Editing an antibody Fv against a Streptomyces anti-sigma factor antagonist

Target, the anti-sigma factor antagonist: MHPGARAWQTRGTCPGPNRTGERSEDTVTQSHPAQPGPLSTSYTTADGVRVVTLCGDLDHDARNRVGDLLTPPVGDGPARTVADLTGVTFMDSSGINLLIIAYKAAAASEGWVRVAGAQAPVRRVMDMVGLDAIIRCYPTVDQALAG

Starting Fv, numbered sequentially along each chain: VH: QVQLQQSGADLVRPGASVKLSCTASGFSFENYWMHWVKQRPEQGLEWIGRILDIIDITKYAPKFQDKATLTADTSSNTAYLQLSSLTSEDTAVYYCGRQGYGPSWGQGTTLTVSS VL: DIVMTQSQKLMSTSVGDRVSITCKASQIVDDKVAWYQQKPGQSPKPLIYLASNRHTGVPDRFTGSGSGTDFTLTINNVQSDDLADYFCLQRKPDPFTFGAGTKLELK

All structures and outcomes here are computed predictions, not laboratory measurements.

Candidate 1. Heavy-chain Arg50 grazes target Ala133, and light-chain Leu50 rests against target Arg124 and Asp127. Does heavy-chain p.Arg50Met with light-chain p.Leu50Lys improve predicted binding, or is it a liability? Result: It's a major liability, and the starting design remains the incumbent. No reliable pose emerges. Lysine may repel target Arg124, but either edit could be responsible.

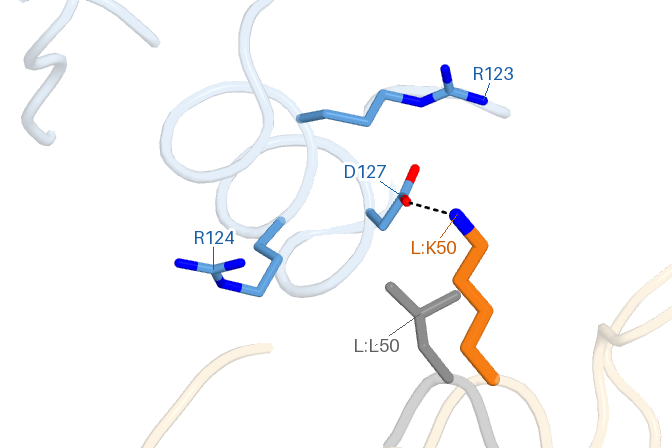
Light-chain p.Leu50Lys near target Arg123, Arg124 and Asp127, with the old side chain gray, the new one orange and target residues blue. Each close-up shows one of several predicted models, with close polar atoms joined by dashes; some don't hold up in repeat predictions, and the text doesn't count them.

Candidate 2. Heavy-chain Ile55 contacts target Ile100, Tyr103 and Lys104, heavy-chain Pro103 has no steady partner, and light-chain Lys32 salt-bridges target Asp127 and Asp132. Would heavy-chain p.Ile55Leu/p.Pro103Gly with light-chain p.Lys32Arg bind more weakly than the incumbent, or more strongly? Result: Far more weakly, by prediction. The Fv cannot be placed confidently, so contacts offer no explanation.

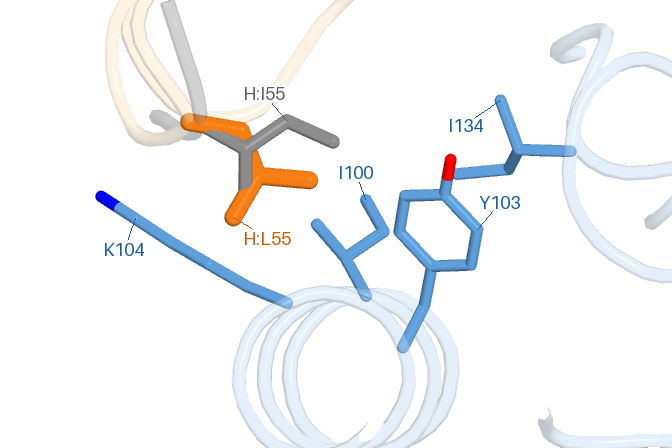
Heavy-chain p.Ile55Leu, overlaid on the earlier pose, with target Ile100, Tyr103, Lys104 and Ile134.

Candidate 3. Heavy-chain Gln99 lies against target Val129, and light-chain Tyr49 against target Met128. Does heavy-chain p.Gln99Leu with light-chain p.Tyr49His push predicted affinity up or down? Result: Down, sharply. There is no dependable pose, and neither edit can be singled out.

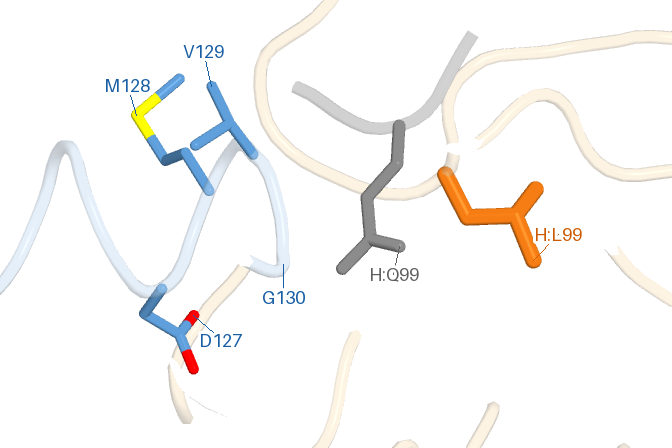
Heavy-chain p.Gln99Leu, overlaid on the earlier pose, with target Asp127 through Gly130.

Candidate 4. In CDR-L2, light-chain Leu50 contacts target Arg124 and Asp127, while light-chain Asn53 brushes that arginine. Does light-chain p.Leu50Gly/p.Asn53Gly help modelled binding or hurt it? Result: Neither; it's about neutral, and the incumbent stays. Light-chain Gly50 just reaches target Asp127, and light-chain Gly53 has no lasting contact, suggesting that the removed side chains contribute little overall.

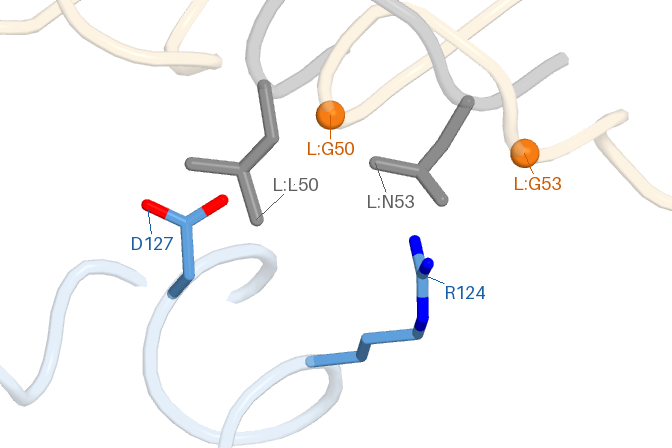
Light-chain p.Leu50Gly/p.Asn53Gly beside target Arg124 and Asp127.

Candidate 5. Heavy-chain Asn31 in CDR-H1 meets target Asn97, and heavy-chain Ile55 in CDR-H2 meets target Ile100, Tyr103 and Lys104. Would heavy-chain p.Asn31Ile/p.Ile55Leu make binding weaker or stronger? Result: Stronger, by prediction, and this becomes the incumbent. Both positions keep their partners; heavy-chain Ile31 adds target Ile96 and Ile100, and heavy-chain Leu55 adds target Ile134. Fuller burial of these hydrophobic helix residues probably helps, though each edit's share is unknown.

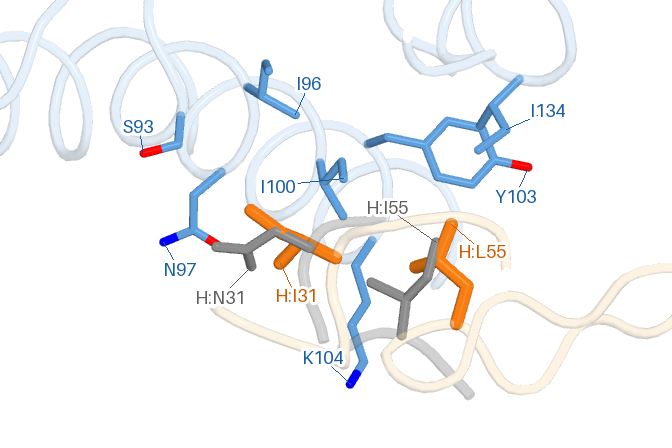
Heavy-chain p.Asn31Ile/p.Ile55Leu with target Ile96, Asn97, Ile100, Tyr103, Lys104 and Ile134.

Candidate 6. Heavy-chain Tyr32 leans on target Val129, and heavy-chain Arg50 skims target Ala133. In your opinion, does heavy-chain p.Tyr32Phe/p.Arg50Ile move computed affinity up or down? Result: Far down. Heavy-chain Phe32 only grazes target Ser93, and heavy-chain Ile50 has no steady partner. The target Met128 backbone loses a hydrogen bond to heavy-chain Gly100 and gains one to heavy-chain Gln99. The tyrosine hydroxyl or the arginine charge may help seat the loops.

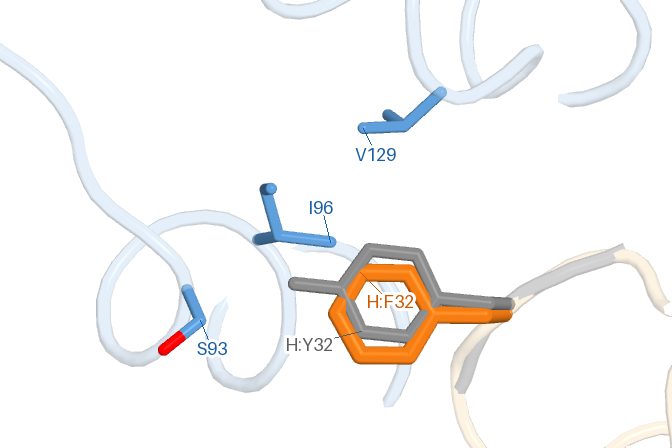
Heavy-chain p.Tyr32Phe with target Ser93, Ile96 and Val129.

Candidate 7. Heavy-chain Leu55 nestles among target Ile100, Tyr103, Lys104 and Ile134, and light-chain Leu50 meets target Arg124 and Asp127. Does heavy-chain p.Leu55Trp with light-chain p.Leu50Tyr improve predicted binding, or is it a liability? Result: It's a severe liability. One or both rings may be too bulky, but no trustworthy pose is available to confirm that.

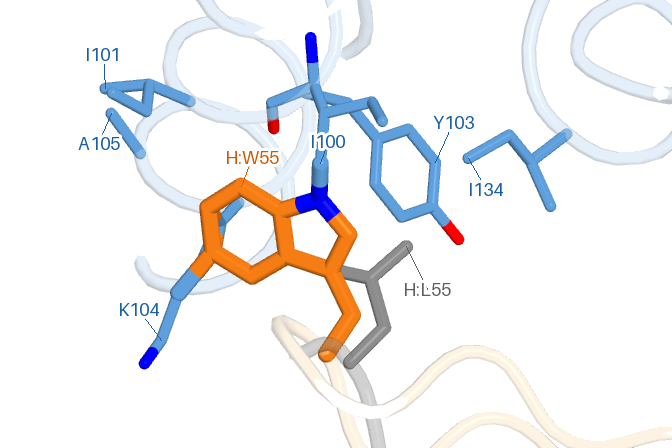
Heavy-chain p.Leu55Trp with target Ile100, Tyr103, Lys104 and Ile134.

Candidate 8. Heavy-chain Arg50 brushes target Ala133, light-chain Leu50 contacts target Arg124 and Asp127, and light-chain Asn53 grazes target Arg124. Would heavy-chain p.Arg50Phe with light-chain p.Leu50Tyr/p.Asn53Gln leave binding weaker or stronger? Result: Much weaker, as modelled, with no reliable contacts to interpret. Losing heavy-chain Arg50 and enlarging light-chain Leu50 both recur in poor candidates, so both are suspects.

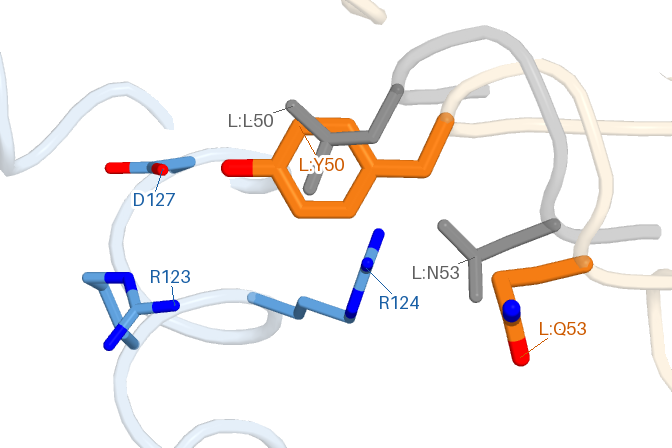
Light-chain p.Leu50Tyr/p.Asn53Gln near target Arg123, Arg124 and Asp127.

Candidate 9. Heavy-chain Glu30 and Ile57 lack steady target contacts, while light-chain framework residue Tyr49 rests on target Met128. Does heavy-chain p.Glu30Lys/p.Ile57His with light-chain p.Tyr49His push expected affinity up or down? Result: Up, and all three edits carry forward. Light-chain His49 keeps target Met128, heavy-chain His57 brushes target Tyr103, and heavy-chain Ile31 gains target Ser93. These small changes do not clearly explain the gain. The histidine's acceptance at light-chain 49 shifts suspicion in candidate 3 toward heavy-chain p.Gln99Leu.

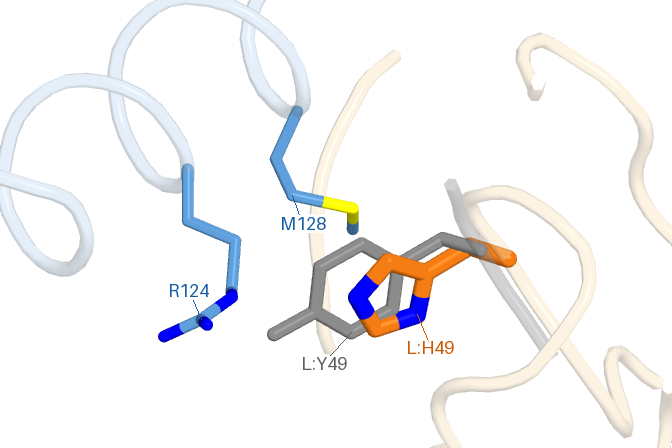
Light-chain p.Tyr49His beside target Arg124 and Met128.

Candidate 10. Heavy-chain Ile31 covers target Ser93, Ile96, Asn97 and Ile100; heavy-chain Leu55 covers target Ile100, Tyr103, Lys104 and Ile134. Light-chain Arg91 salt-bridges target Asp127 and hydrogen-bonds its backbone. Is heavy-chain p.Ile31Thr/p.Leu55Ile with light-chain p.Arg91Tyr an asset or a liability? Result: It's a large predicted liability. Heavy-chain Thr31 makes only glancing contacts, light-chain Tyr91 has no steady partner, and heavy-chain Trp33, Leu52 and Ile55 all lose target Ile134. Lost packing and lost charge pairing could each matter.

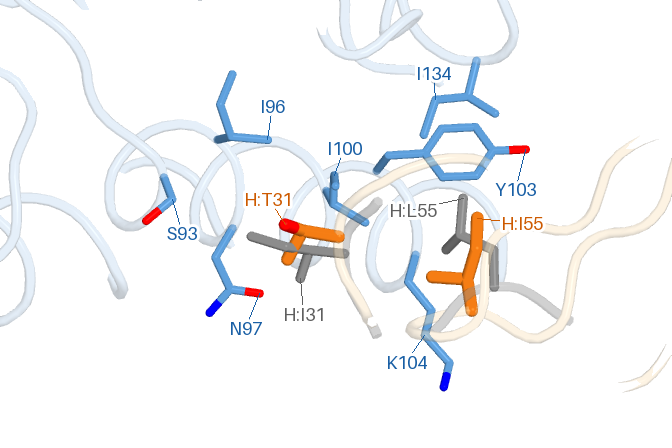
Heavy-chain p.Ile31Thr/p.Leu55Ile with target Ile96, Asn97, Ile100, Tyr103 and Ile134.

Candidate 11. Heavy-chain Ile31 contacts target Ser93, Ile96, Asn97 and Ile100, light-chain His49 meets target Met128, and light-chain Asn53 skims target Arg124. Would heavy-chain p.Ile31Tyr with light-chain p.His49Phe/p.Asn53Asp make predicted binding weaker or stronger? Result: Weaker, most likely. The light-chain contacts persist, but heavy-chain Tyr31 trades target Ser93 and Ile96 for Ile101, suggesting that a ring fits this helix less well.

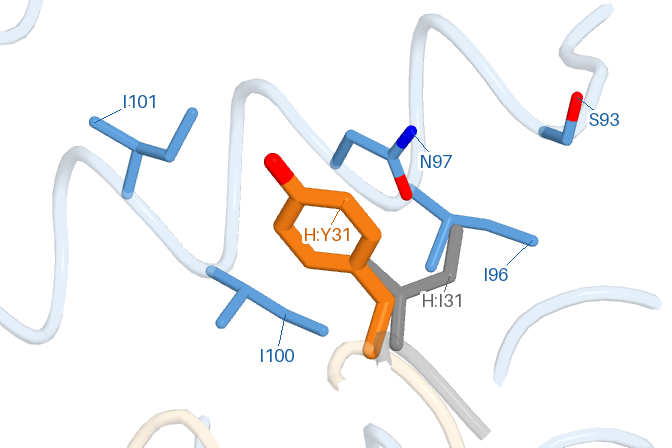
Heavy-chain p.Ile31Tyr with target Ser93, Ile96, Asn97, Ile100 and Ile101.

Candidate 12. Heavy-chain Ile31 and Leu55 both touch target Ile100, within a patch running from target Ser93 to Lys104 and including Ile134. Does heavy-chain p.Ile31Leu/p.Leu55Ile send computed affinity up or down? Result: Steeply down. Heavy-chain Leu31 keeps only target Asn97, heavy-chain Ile55 loses target Ile100, and heavy-chain Trp33 and Leu52 lose target Ile134. Because these side chains are isomers, branching appears to matter beyond hydrophobicity.

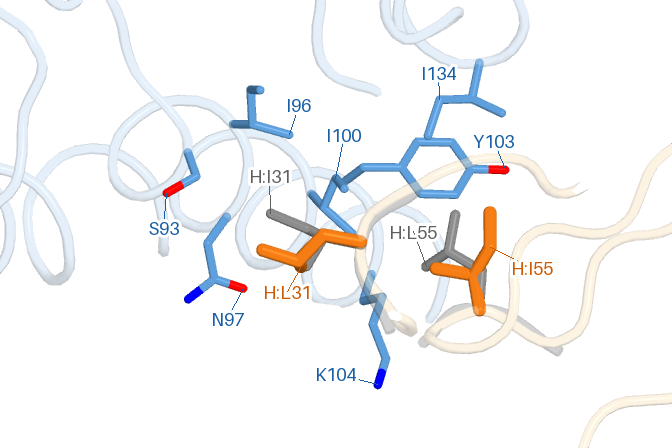
Heavy-chain p.Ile31Leu/p.Leu55Ile with target Ile96, Asn97, Ile100, Tyr103 and Ile134.

Candidate 13. Heavy-chain Tyr101 in CDR-H3 grazes target Met128 and Val129, and light-chain Leu50 rests on target Asp127. Does heavy-chain p.Tyr101Leu with light-chain p.Leu50Thr improve binding, or is it a liability? Result: It improves predicted binding and becomes the incumbent. Heavy-chain Leu101 settles against target Val125 and Met128, while light-chain Thr50 brushes target Asp127 and Met128. Leucine plausibly suits this nonpolar patch, although its effect is not isolated.

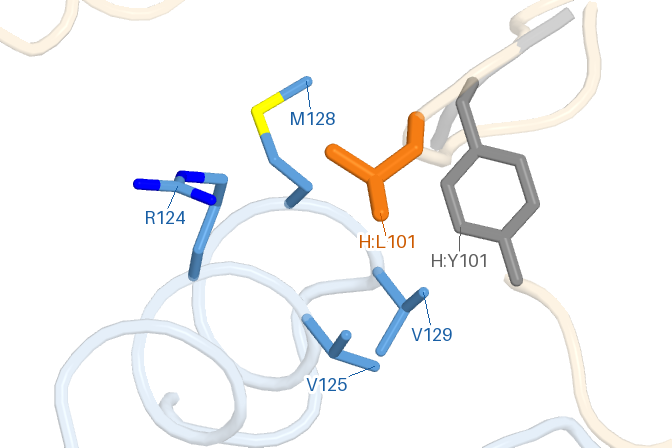
Heavy-chain p.Tyr101Leu with target Arg124, Val125, Met128 and Val129.

Candidate 14. Heavy-chain Ser28 has no steady partner, and heavy-chain Leu101 contacts target Val125 and Met128. Would heavy-chain p.Ser28Asp/p.Leu101Phe bind more weakly or more strongly? Result: Far more weakly, as computed. Heavy-chain Asp28 remains unengaged, and heavy-chain Phe101 swaps target Val125 for Arg124. The pose shifts, and target Met128 loses its hydrogen bond to heavy-chain Gln99 and its packing with light-chain His49. The rigid ring may be displacing the Fv.

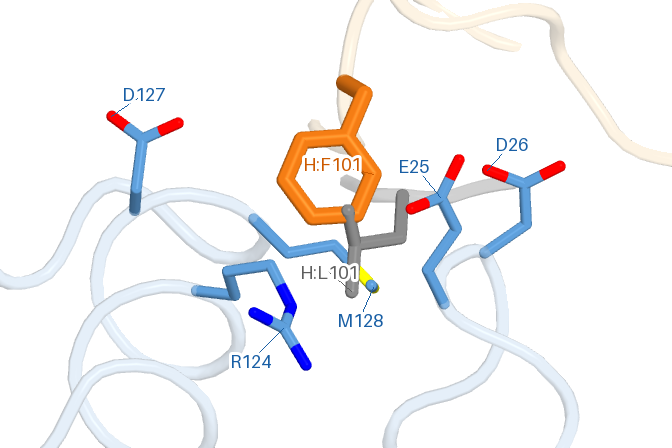
Heavy-chain p.Leu101Phe, with the old binder overlaid on the new pose, near target Arg124, Asp127 and Met128.

Candidate 15. Heavy-chain Lys30 grazes target Asn97, heavy-chain Leu101 meets target Val125 and Met128, and light-chain His49 shares that methionine. Does heavy-chain p.Lys30Arg/p.Leu101Met with light-chain p.His49Lys push predicted affinity up or down? Result: Down. Light-chain Lys49 keeps target Met128, but heavy-chain Met101 loses target Val125, and heavy-chain Arg30 approaches the like-charged target Lys104. Heavy-chain Ile31 also loses target Ile100, and heavy-chain Gln99 its hydrogen bond. Repulsion and looser packing may both contribute.

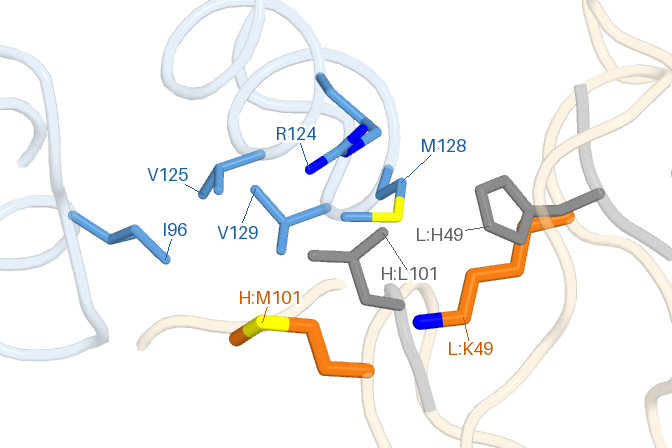
Heavy-chain p.Leu101Met and light-chain p.His49Lys with target Arg124, Val125, Met128 and Val129.

The best design is candidate 13, predicted to bind far better than the start. It carries heavy-chain p.Glu30Lys/p.Asn31Ile/p.Ile55Leu/p.Ile57His/p.Tyr101Leu and light-chain p.Tyr49His/p.Leu50Thr.

Final Fv: VH: QVQLQQSGADLVRPGASVKLSCTASGFSFKIYWMHWVKQRPEQGLEWIGRILDILDHTKYAPKFQDKATLTADTSSNTAYLQLSSLTSEDTAVYYCGRQGLGPSWGQGTTLTVSS VL: DIVMTQSQKLMSTSVGDRVSITCKASQIVDDKVAWYQQKPGQSPKPLIHTASNRHTGVPDRFTGSGSGTDFTLTINNVQSDDLADYFCLQRKPDPFTFGAGTKLELK

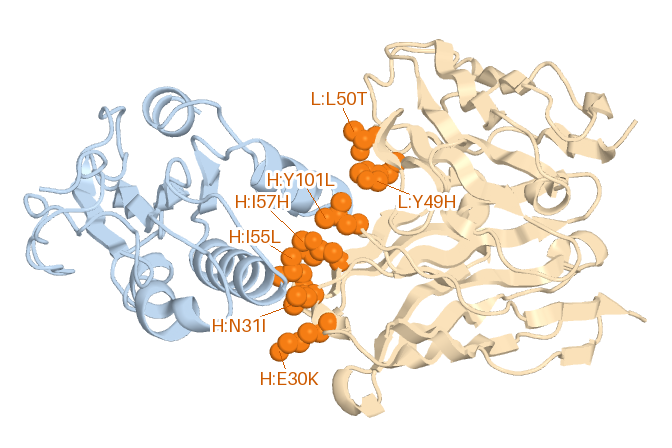
The final complex, with the target pale blue, the binder pale orange and side chains that differ from the start as orange spheres.

The predictions favor precisely shaped aliphatic side chains against this target's helices: heavy-chain Ile31 on target Ile96 and Ile100, heavy-chain Leu55 between target Ile100, Tyr103 and Ile134, and heavy-chain Leu101 on target Val125 and Met128. They also favor keeping the polar anchors: light-chain Lys32 and Arg91 pair with target Asp127, heavy-chain Gln99 and Gly100 hydrogen-bond the target Met128 backbone, and heavy-chain Trp33 does likewise at target Gly130.

Since every candidate combines edits, the cautions are inferences. The predictions disfavor aromatic rings at heavy-chain 31, 55 and 101, exchanging the isomers at heavy-chain 31 and 55, and replacing heavy-chain Arg50, despite its slight contact. At light-chain 50, they tolerate small residues, while lysine and tyrosine appear only in much poorer candidates.